# Fitting a helical minibinder to a strand surface of UreE

A surface of β-strands that mixes nonpolar groups with charged side chains poses a double problem: a binder has to cover the nonpolar patch while leaving each nearby charge either paired or exposed to water. The site here is such a surface, on the urease accessory protein UreE from Sphingobacterium, and the binder is a helical minibinder of 64 residues. All structures are predictions, and every effect on binding is judged from these computed interfaces rather than measured.

Target sequence, which may be one domain of the protein: MILASDIKGNIRNEKQKNDSLELDFLELEWFDTEKRVIRGFTVQGREIGFRNLGEQPLFDGDILFETEQFRIVVRILPCPCLVVRPKNRLDMARICLEIGNKHIPIFINAAHEIIAAYENPLWEQLHRAGFIPVRELRVIERTHTLRIHQYAVVQNKITLAKEIRRNVDAGYSGADETTRAFYMPIDEK

Starting binder: QKYNLLSKKNFPKDFDIFLDFLNSDDAGDRKFAKRVFKYNIAELKKYATKKEYDDVLKKIKKIQ

Structure prediction before any mutation:
């Protein structure tokens, strides 16, 4: 039985693999990554309780516990997702608006795919609107969350960098900042 | 084999982790805290204040 806090790093950021170290995994649903305390059994059967008092959810590959013999690493389970590849920027905006009106979390990856946890009514709505939604198993990574925010909503942890995009008429344009803002997680629980 | 983290060196930090589980709204988290308590009674008696230990014990007794 293990108590741990403070993320030790992320295995994806390591340039040199340590092949002698056993990797053990705490498998999590994507929606459990925001919890203040997380408990479970690893795939090797180790019981762990982890306290995440940081401002960020757990990410895939986060190292929760480490010894000279093994590491416990977060593995986010795949789930059924609705995936749409918008044809252009206007379709991107239309799709995100339709999903946002339902208060469903929106994820946009580096390939510009719009990803949401699958719901059949949402699929039907987007299909009727002439978009091409598909159902696929995906790992939802909260680093790609499209947050609806502005200043006050960011303080409530329910924000989208989309408020920055809504300010485009005020001269904001930084694509890098827009991309970075789209990766802010929705982390209110 | 047990990984007991309630040591003298890390006690204030590990005790805070334990308390967060003990005070959770999730019943499974509280049951986990009860197991941590069971395996660390000696460390808790040695390193927690009397008030801290007595407060923990009261909460543990309320867990099914």
């Amino acid at each position: 039985m293990i108590l741990a806090s403070d993320i030790k790093g992320n295995i994806r950021n390591e340039k040199q693999k340590n092949d002698s170290l056993e990797l053990d995994f705490l498998e999590l649903e994507w929606f459990d990554t925001e919890k203040r305390v997380i408990r479970g059994f690893t795939v090797q059967g180790r019981e762990i309780g982890f306290r995440n008092l940081g401002e960020q959810p757990l990410f895939d590959g986060d190292i929760l516990f480490e010894t000279e013999q093994f590491r416990i690493v977060v593995r986010i389970l795949p789930c059924p997702c609705l995936v749409v590849r918008p044809k252009n920027r206007l379709d991107m905006a239309r799709i995100c608006l339709e999903i946002g009106n339902k208060h469903i979390p929106i994820f946009i990856n580096a390939a510009h795919e719009i990803i949401a946890a699958y719901e059949n009514p949402l699929w039907e709505q987007l299909h009727r609107a002439g978009f091409i939604p598909v159902r696929e198993l995906r790992v939802i990574e909260r680093t790609h969350t499209l947050r609806i925010h502005q200043y006050a909503v960011v303080q409530n942890k329910i924000t989208l960098a989309k408020e920055i995009r809504r300010n485009v008429d005020a001269g904001y344009s930084g694509a890098d900042e827009t991309t970075r803002a789209f990766y802010m997680p929705i982390d209110e629980k | 084999q047990k990984y007991n983290l309630l040591s003298k060196k890390n006690f204030p930090k590990d005790f805070d982790i334990f308390l967060d589980f003990l005070n959770s709204d999730d019943a499974g988290d509280r049951k986990f805290a009860k197991r941590v308590f069971k395996y660390n009674i000696a460390e808790l008696k040695k390193y927690a204040t009397k008030k801290e230990y007595d407060d923990v014990l009261k909460k543990i007794k309320k867990i099914q």

In the starting model, binder I17 and F21 in helix 1 lie across the strands, as do F32 and V36 in helix 2. Between them they touch target M1, L3 to S5, V37 to R39 and E47 to R51. Binder Y3, L5 and Y39 meet the target's N-terminus. Salt bridges join binder K13 to target D6, binder D20 to target R51, binder D26 and D29 to target R39, and binder R35 to target E47.

## Trial 1: D14P

D14P, in helix 1 of the binder, is predicted to be tolerated. The aspartate only grazes target L3, and the proline does the same. Proline often disrupts helices, but neither its ring nor the loss of charge makes an evident difference here. The starting design remains the running best.

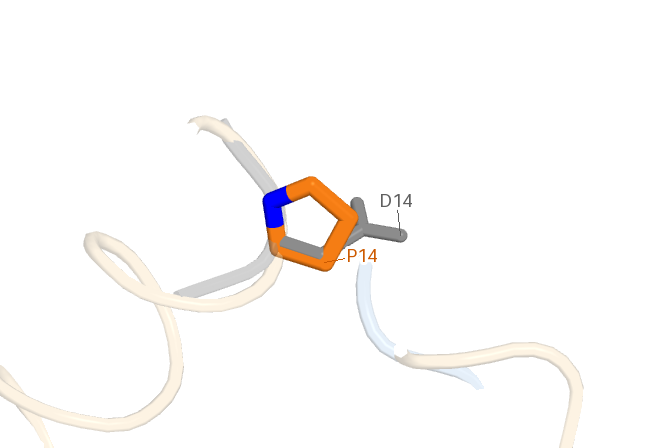
D14P with the old binder laid onto the new pose, the old side chain gray and the new one orange; target residues, blue in these close-ups, are too distant to be drawn here. Throughout, dashed lines are the polar contacts of just the one model drawn; some don't hold up in repeat predictions, and the text doesn't count them.

## Trial 2: Y39K

Y39K, in helix 2, is predicted to be advantageous. The tyrosine rests against target M1, whereas the lysine hardly reaches it. Elsewhere, binder D14 gains packing against target L3, and binder R35 loses its contact with M1. One possible reading is that a bulky ring beside M1 keeps the binder from settling well, though the contacts do not establish this. Y39K is carried forward in the running best.

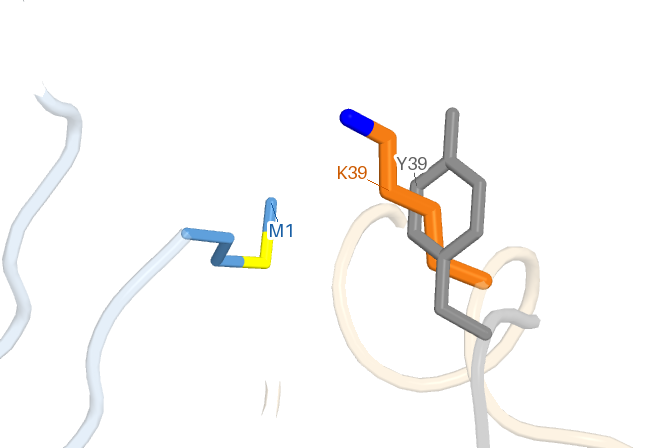
Y39K beside target M1.

## Trial 3: K31R

The helix 2 edit K31R is predicted to be damaging. Both side chains are positive, and neither holds a steady contact with the target. Binder D14 loses its packing against target L3, but that distant change offers no clear explanation. The running best keeps K31.

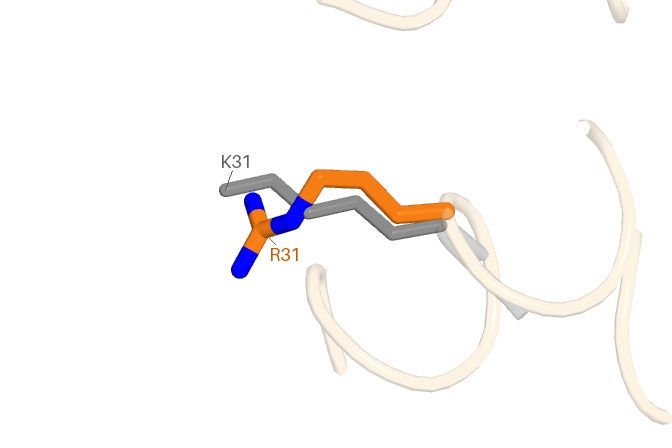
K31R, with no target residue near enough to be drawn.

## Trial 4: D26Y

For D26Y, in the loop between helices 1 and 2, the predicted effect is damaging. The aspartate forms a salt bridge with target R39, while the tyrosine lies against target K35 instead. The binder shifts on the target, and its D14 loses contact with target L3. A neutral ring probably cannot replace the charge pairing that helps locate this loop, and D26 stays.

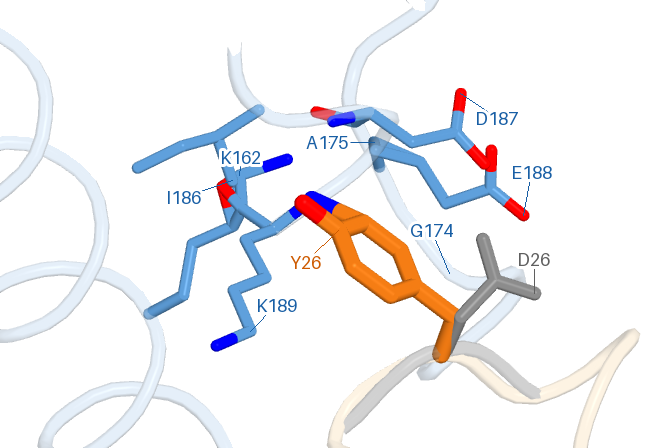
D26Y with the old binder laid onto the new pose, showing target K162, G174, A175 and I186 to K189.

## Trial 5: R35Y

R35Y, in helix 2, is predicted to be strongly damaging. The arginine pairs with target E47, and the tyrosine variant cannot be placed reliably on the target, so its contacts are unknown. The likely cost is the lost salt bridge, perhaps compounded by a rigid ring where a flexible chain had fitted. The edit is dropped.

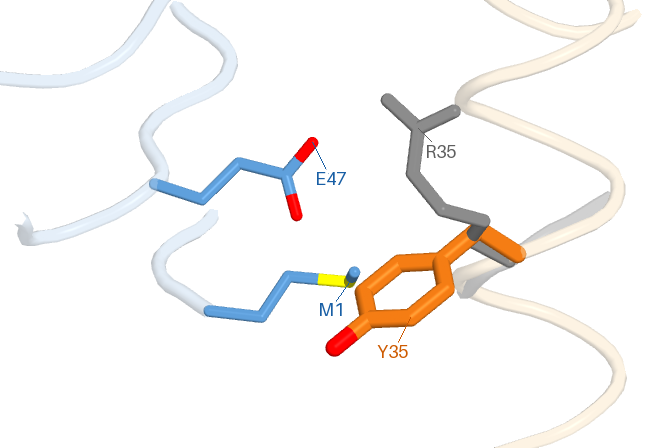
R35Y laid onto the earlier design's pose, with target M1 and E47.

## Trial 6: F32V

The prediction for F32V, also in helix 2, is strongly damaging. The phenylalanine sits in the middle of the site, touching target M1, L3, R39, E47, I48 and G49. With valine, no dependable binding arrangement emerges. Because G49 has no side chain, it plausibly leaves a shallow hollow that a ring can fill and a short, branched group cannot. F32 is retained.

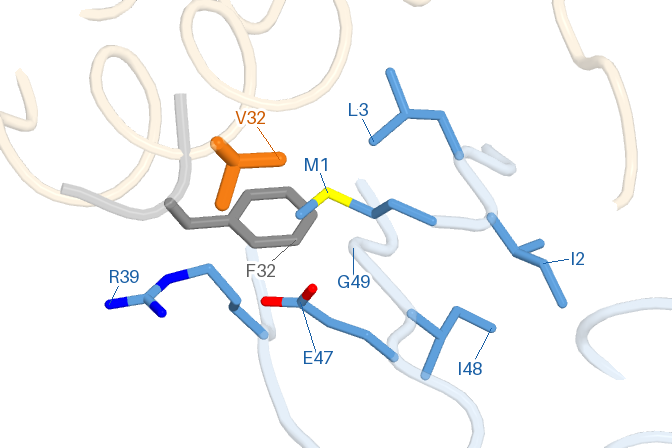
F32V among target M1, I2, L3, R39, E47, I48 and G49.

## Trial 7: S24I

S24I, in the loop after helix 1, is predicted to be severely damaging. The serine only brushes target V37, yet the isoleucine variant has no trustworthy docked position. So slight a contact does not explain the result. The loop may need a small or polar residue to hold its shape, and the running best keeps serine.

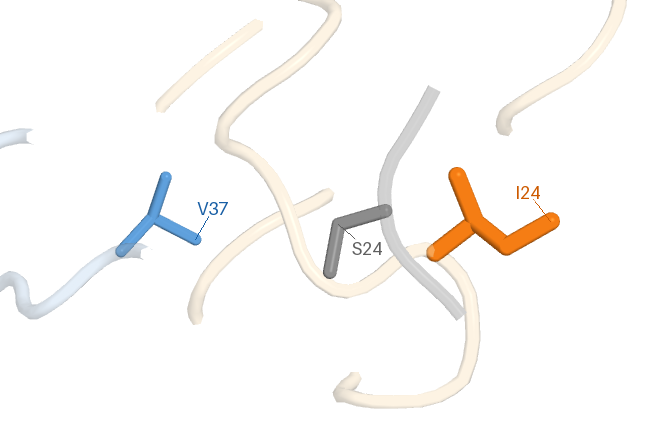
S24I laid onto the earlier design's pose, beside target V37.

## Trial 8: I17L

In helix 1, I17L is predicted to be strongly damaging. Isoleucine contacts target L3, A4, S5 and R51, and leucine keeps all but S5. Binder F21 also loses target I38 and R39 while gaining L3, binder D14 loses L3, and binder R35 regains target M1. The two side chains are isomers, so shape is the likely cause: moving the branch point seems to disturb how the neighboring F21 ring sits. I17 stays.

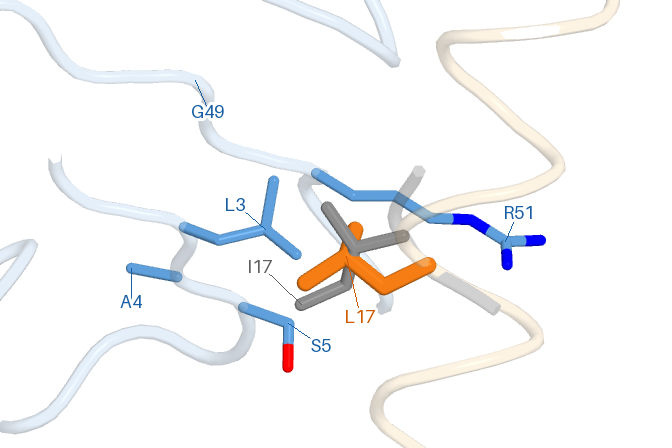
I17L with target L3, A4, S5, G49 and R51.

## Trial 9: F32H

F32H is predicted to be highly damaging. The broad contact that phenylalanine makes from helix 2, spanning target L3, R39 and G49, gives way to a complex that cannot be modelled with confidence. Histidine keeps a flat ring but is smaller and more polar. Taken with F32V, this suggests that the position needs both size and nonpolar character. The edit is not kept.

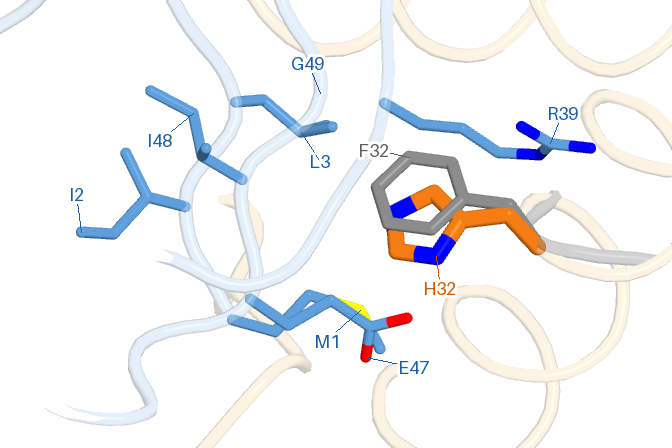
F32H laid onto the earlier design's pose, with target M1 to L3, R39 and E47 to G49.

## Trial 10: L6F

L6F, in the binder's N-terminal loop, is predicted to be strongly advantageous. Leucine scarcely reaches target L3, whereas phenylalanine packs against it. The larger ring plausibly covers more of a nonpolar side chain that binder I17, F32 and V36 already border.

Some contacts go: binder Y3 with target T67, binder D14 with target L3, and binder F32 with target M1. The D14 contact is therefore unlikely to be essential, and its loss is a weak explanation for earlier setbacks. The running best becomes Y39K+L6F.

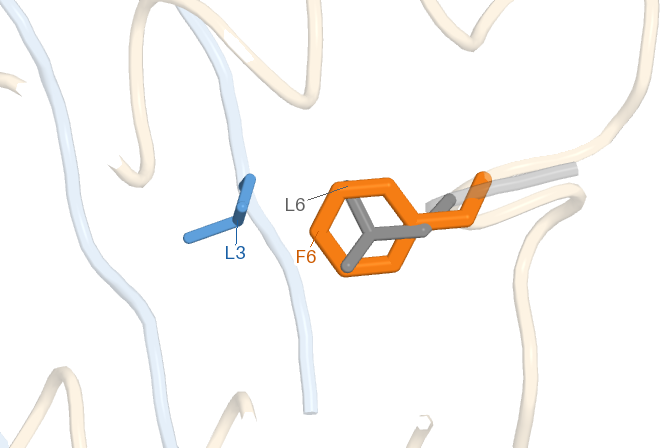
L6F beside target L3, with the old binder laid onto the new pose.

## Trial 11: K39V

K39V, in helix 2, is predicted to be tolerated. In the current running best the lysine does rest against target M1, and valine keeps that contact. Positive charge seems unnecessary here, which hints that the gain from Y39K came from removing tyrosine. With no improvement, K39 stays.

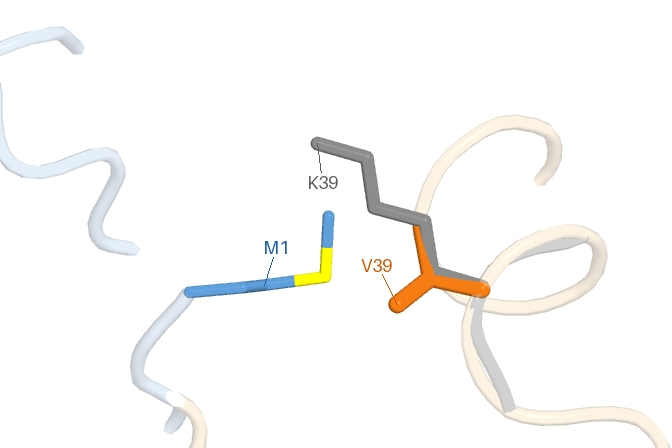
K39V beside target M1, with the old binder laid onto the new pose.

## Trial 12: L19V

The helix 1 edit L19V is tolerated in the prediction. Neither residue makes a lasting contact with the target, so shortening this aliphatic side chain appears to take nothing from the interface. The running best is unchanged.

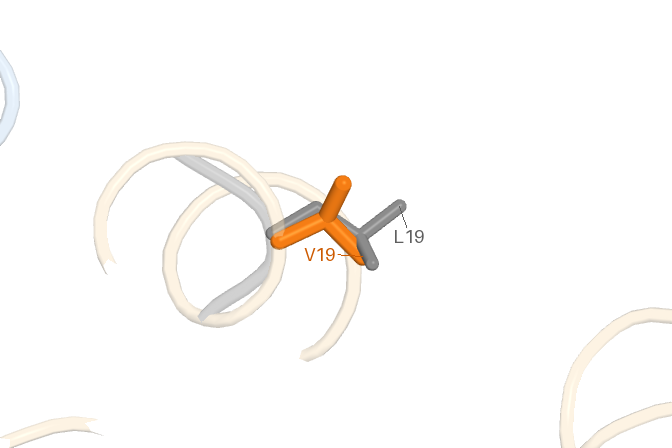
L19V with the old binder laid onto the new pose and no target residue close enough to be drawn.

## Trial 13: G28N

Early in helix 2, G28N is predicted to be tolerated. The backbone hydrogen bond to target R39 survives, and the asparagine adds packing against the same arginine. The extra contact brings no net gain, perhaps because binder D26, D29 and F32 already engage R39. G28 remains.

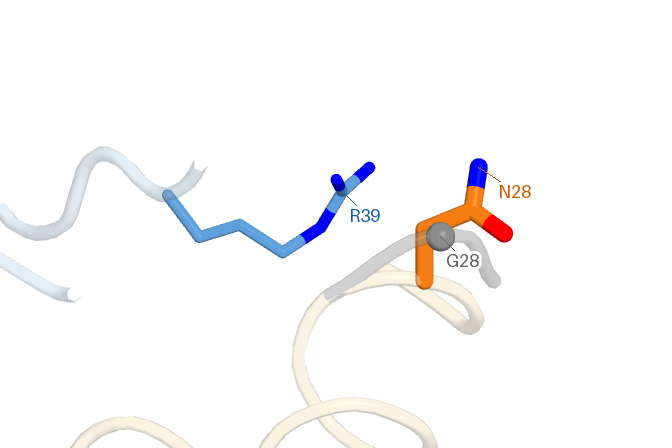
G28N beside target R39.

## Trial 14: K39M

K39M is predicted to be tolerated. Methionine lies against target M1, as the lysine does. Lysine, valine and methionine all offer aliphatic carbon, which may be all that this contact requires. The running best keeps K39.

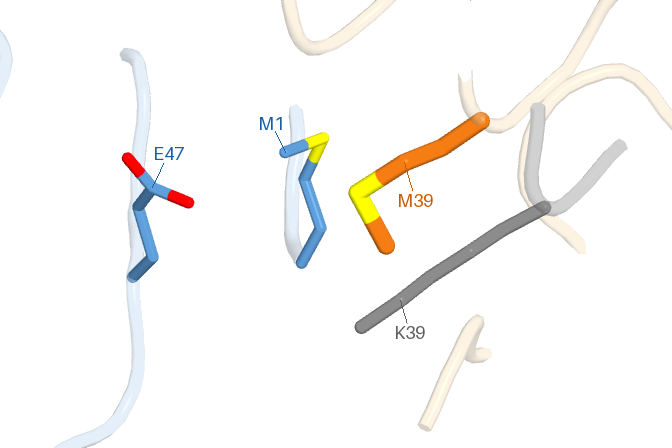
K39M with target M1 and E47.

## Trial 15: L19Y

For L19Y, the predicted effect is damaging. Tyrosine, like leucine, has no steady partner on the target, so the contacts leave this unexplained. Since valine is accepted here, the larger, more polar ring may interfere with the binder's own packing around helix 1. L19 stays.

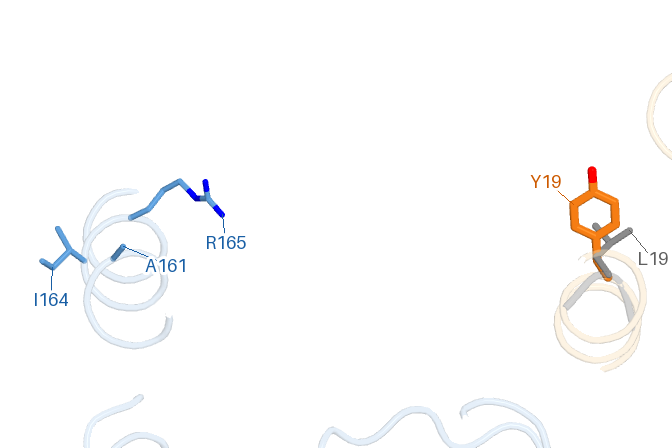
L19Y with target A161, I164 and R165.

## Trial 16: D14I

D14I is predicted to be severely damaging. The aspartate makes only glancing contact with target L3, and the isoleucine variant finds no reliable placement. Loss of charge alone is an unlikely cause, because proline was tolerated here, albeit in the starting design. The contacts do not account for the difference, and D14 is retained.

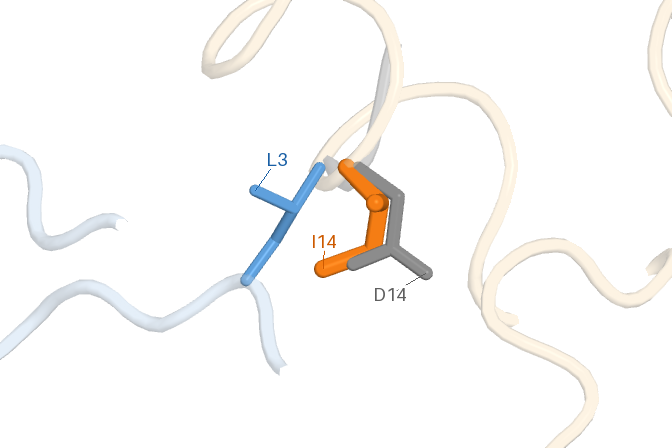
D14I laid onto the earlier design's pose, beside target L3.

## Trial 17: F21V

F21V, in helix 1, is predicted to be strongly damaging. The phenylalanine spans target V37, I38 and R39 on one strand and G49 and F50 on another. With valine, the model gives no convincing complex. As at binder position 32, valine is probably too short to cover the surface beneath the ring. F21 stays.

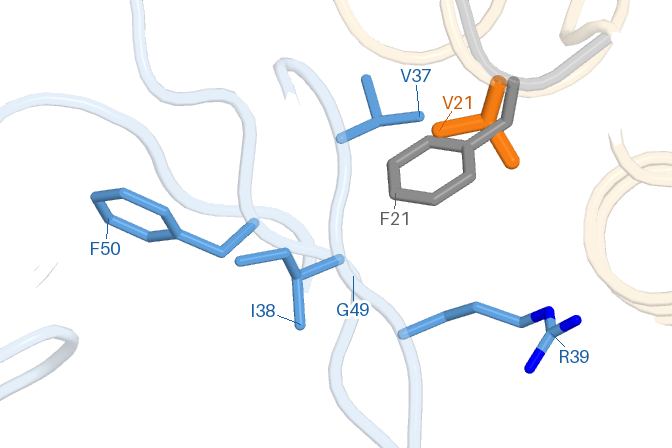
F21V laid onto the earlier design's pose, with target V37, I38, R39, G49 and F50.

## Trial 18: D55V

In helix 3, D55V is predicted to be tolerated. Neither side chain has a persistent contact with the target, which is consistent with a position outside the interface. The edit is not carried forward.

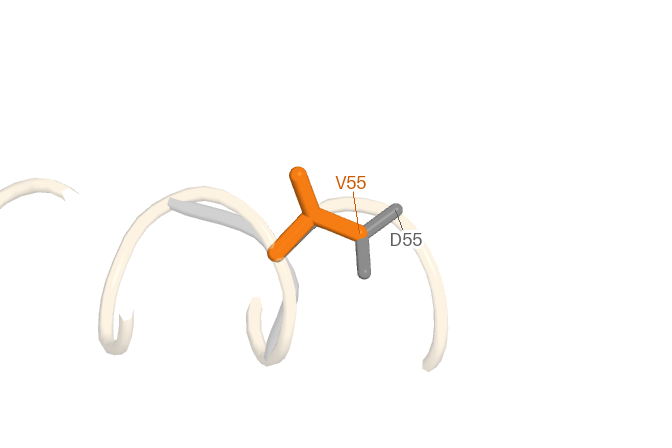
D55V with the old binder laid onto the new pose and no target residue near enough to be drawn.

## The resulting design

The best design overall is Y39K+L6F, which is predicted to be a large improvement on the start.

Final binder: QKYNLFSKKNFPKDFDIFLDFLNSDDAGDRKFAKRVFKKNIAELKKYATKKEYDDVLKKIKKIQ

Its interface is modelled with confidence and keeps the central packing and the salt bridges to target R39, E47 and R51. Binder Q1 now makes the backbone hydrogen bond with target M1 that Y3 made at the start, and Y3 lies against target I2, F65 and F70. Binder D16 adds a backbone hydrogen bond to target R51, while the salt bridge from binder K13 to target D6 no longer appears.

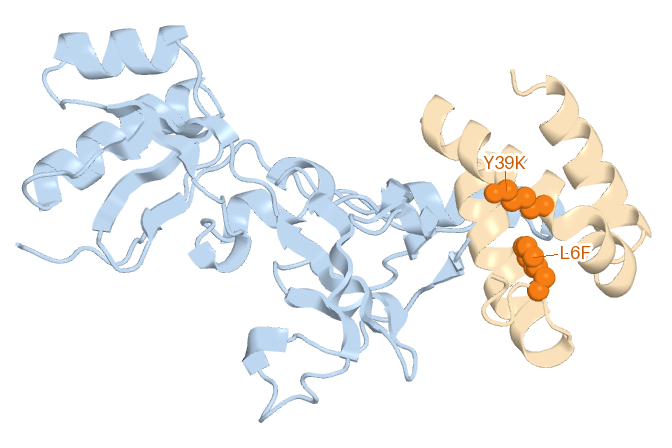
The final complex, with the target pale blue, the binder pale orange and the side chains that differ from the start as orange spheres.

## What this target wants from a binder

The predictions favor a closely fitted nonpolar core on the strands. Binder positions 21 and 32 call for large nonpolar rings next to target G49: valine substitutes at neither, and histidine does not serve at 32. Position 17 favors the shape of isoleucine over that of leucine, and phenylalanine at position 6, against target L3, gives the largest predicted gain.

Around this core, the models favor complementary charges, with binder D26 facing target R39 and binder R35 facing target E47. Binder D20 and D29 also form salt bridges, although no trial tests them. At binder position 39, beside target M1, lysine does better than tyrosine, and valine or methionine does about as well as lysine.

The predictions argue against shrinking the core rings or trading salt bridges for tyrosine. They also disfavor isoleucine at binder positions 14 and 24, tyrosine at 19 and arginine at 31, so a position with little or no target contact cannot be assumed free to change.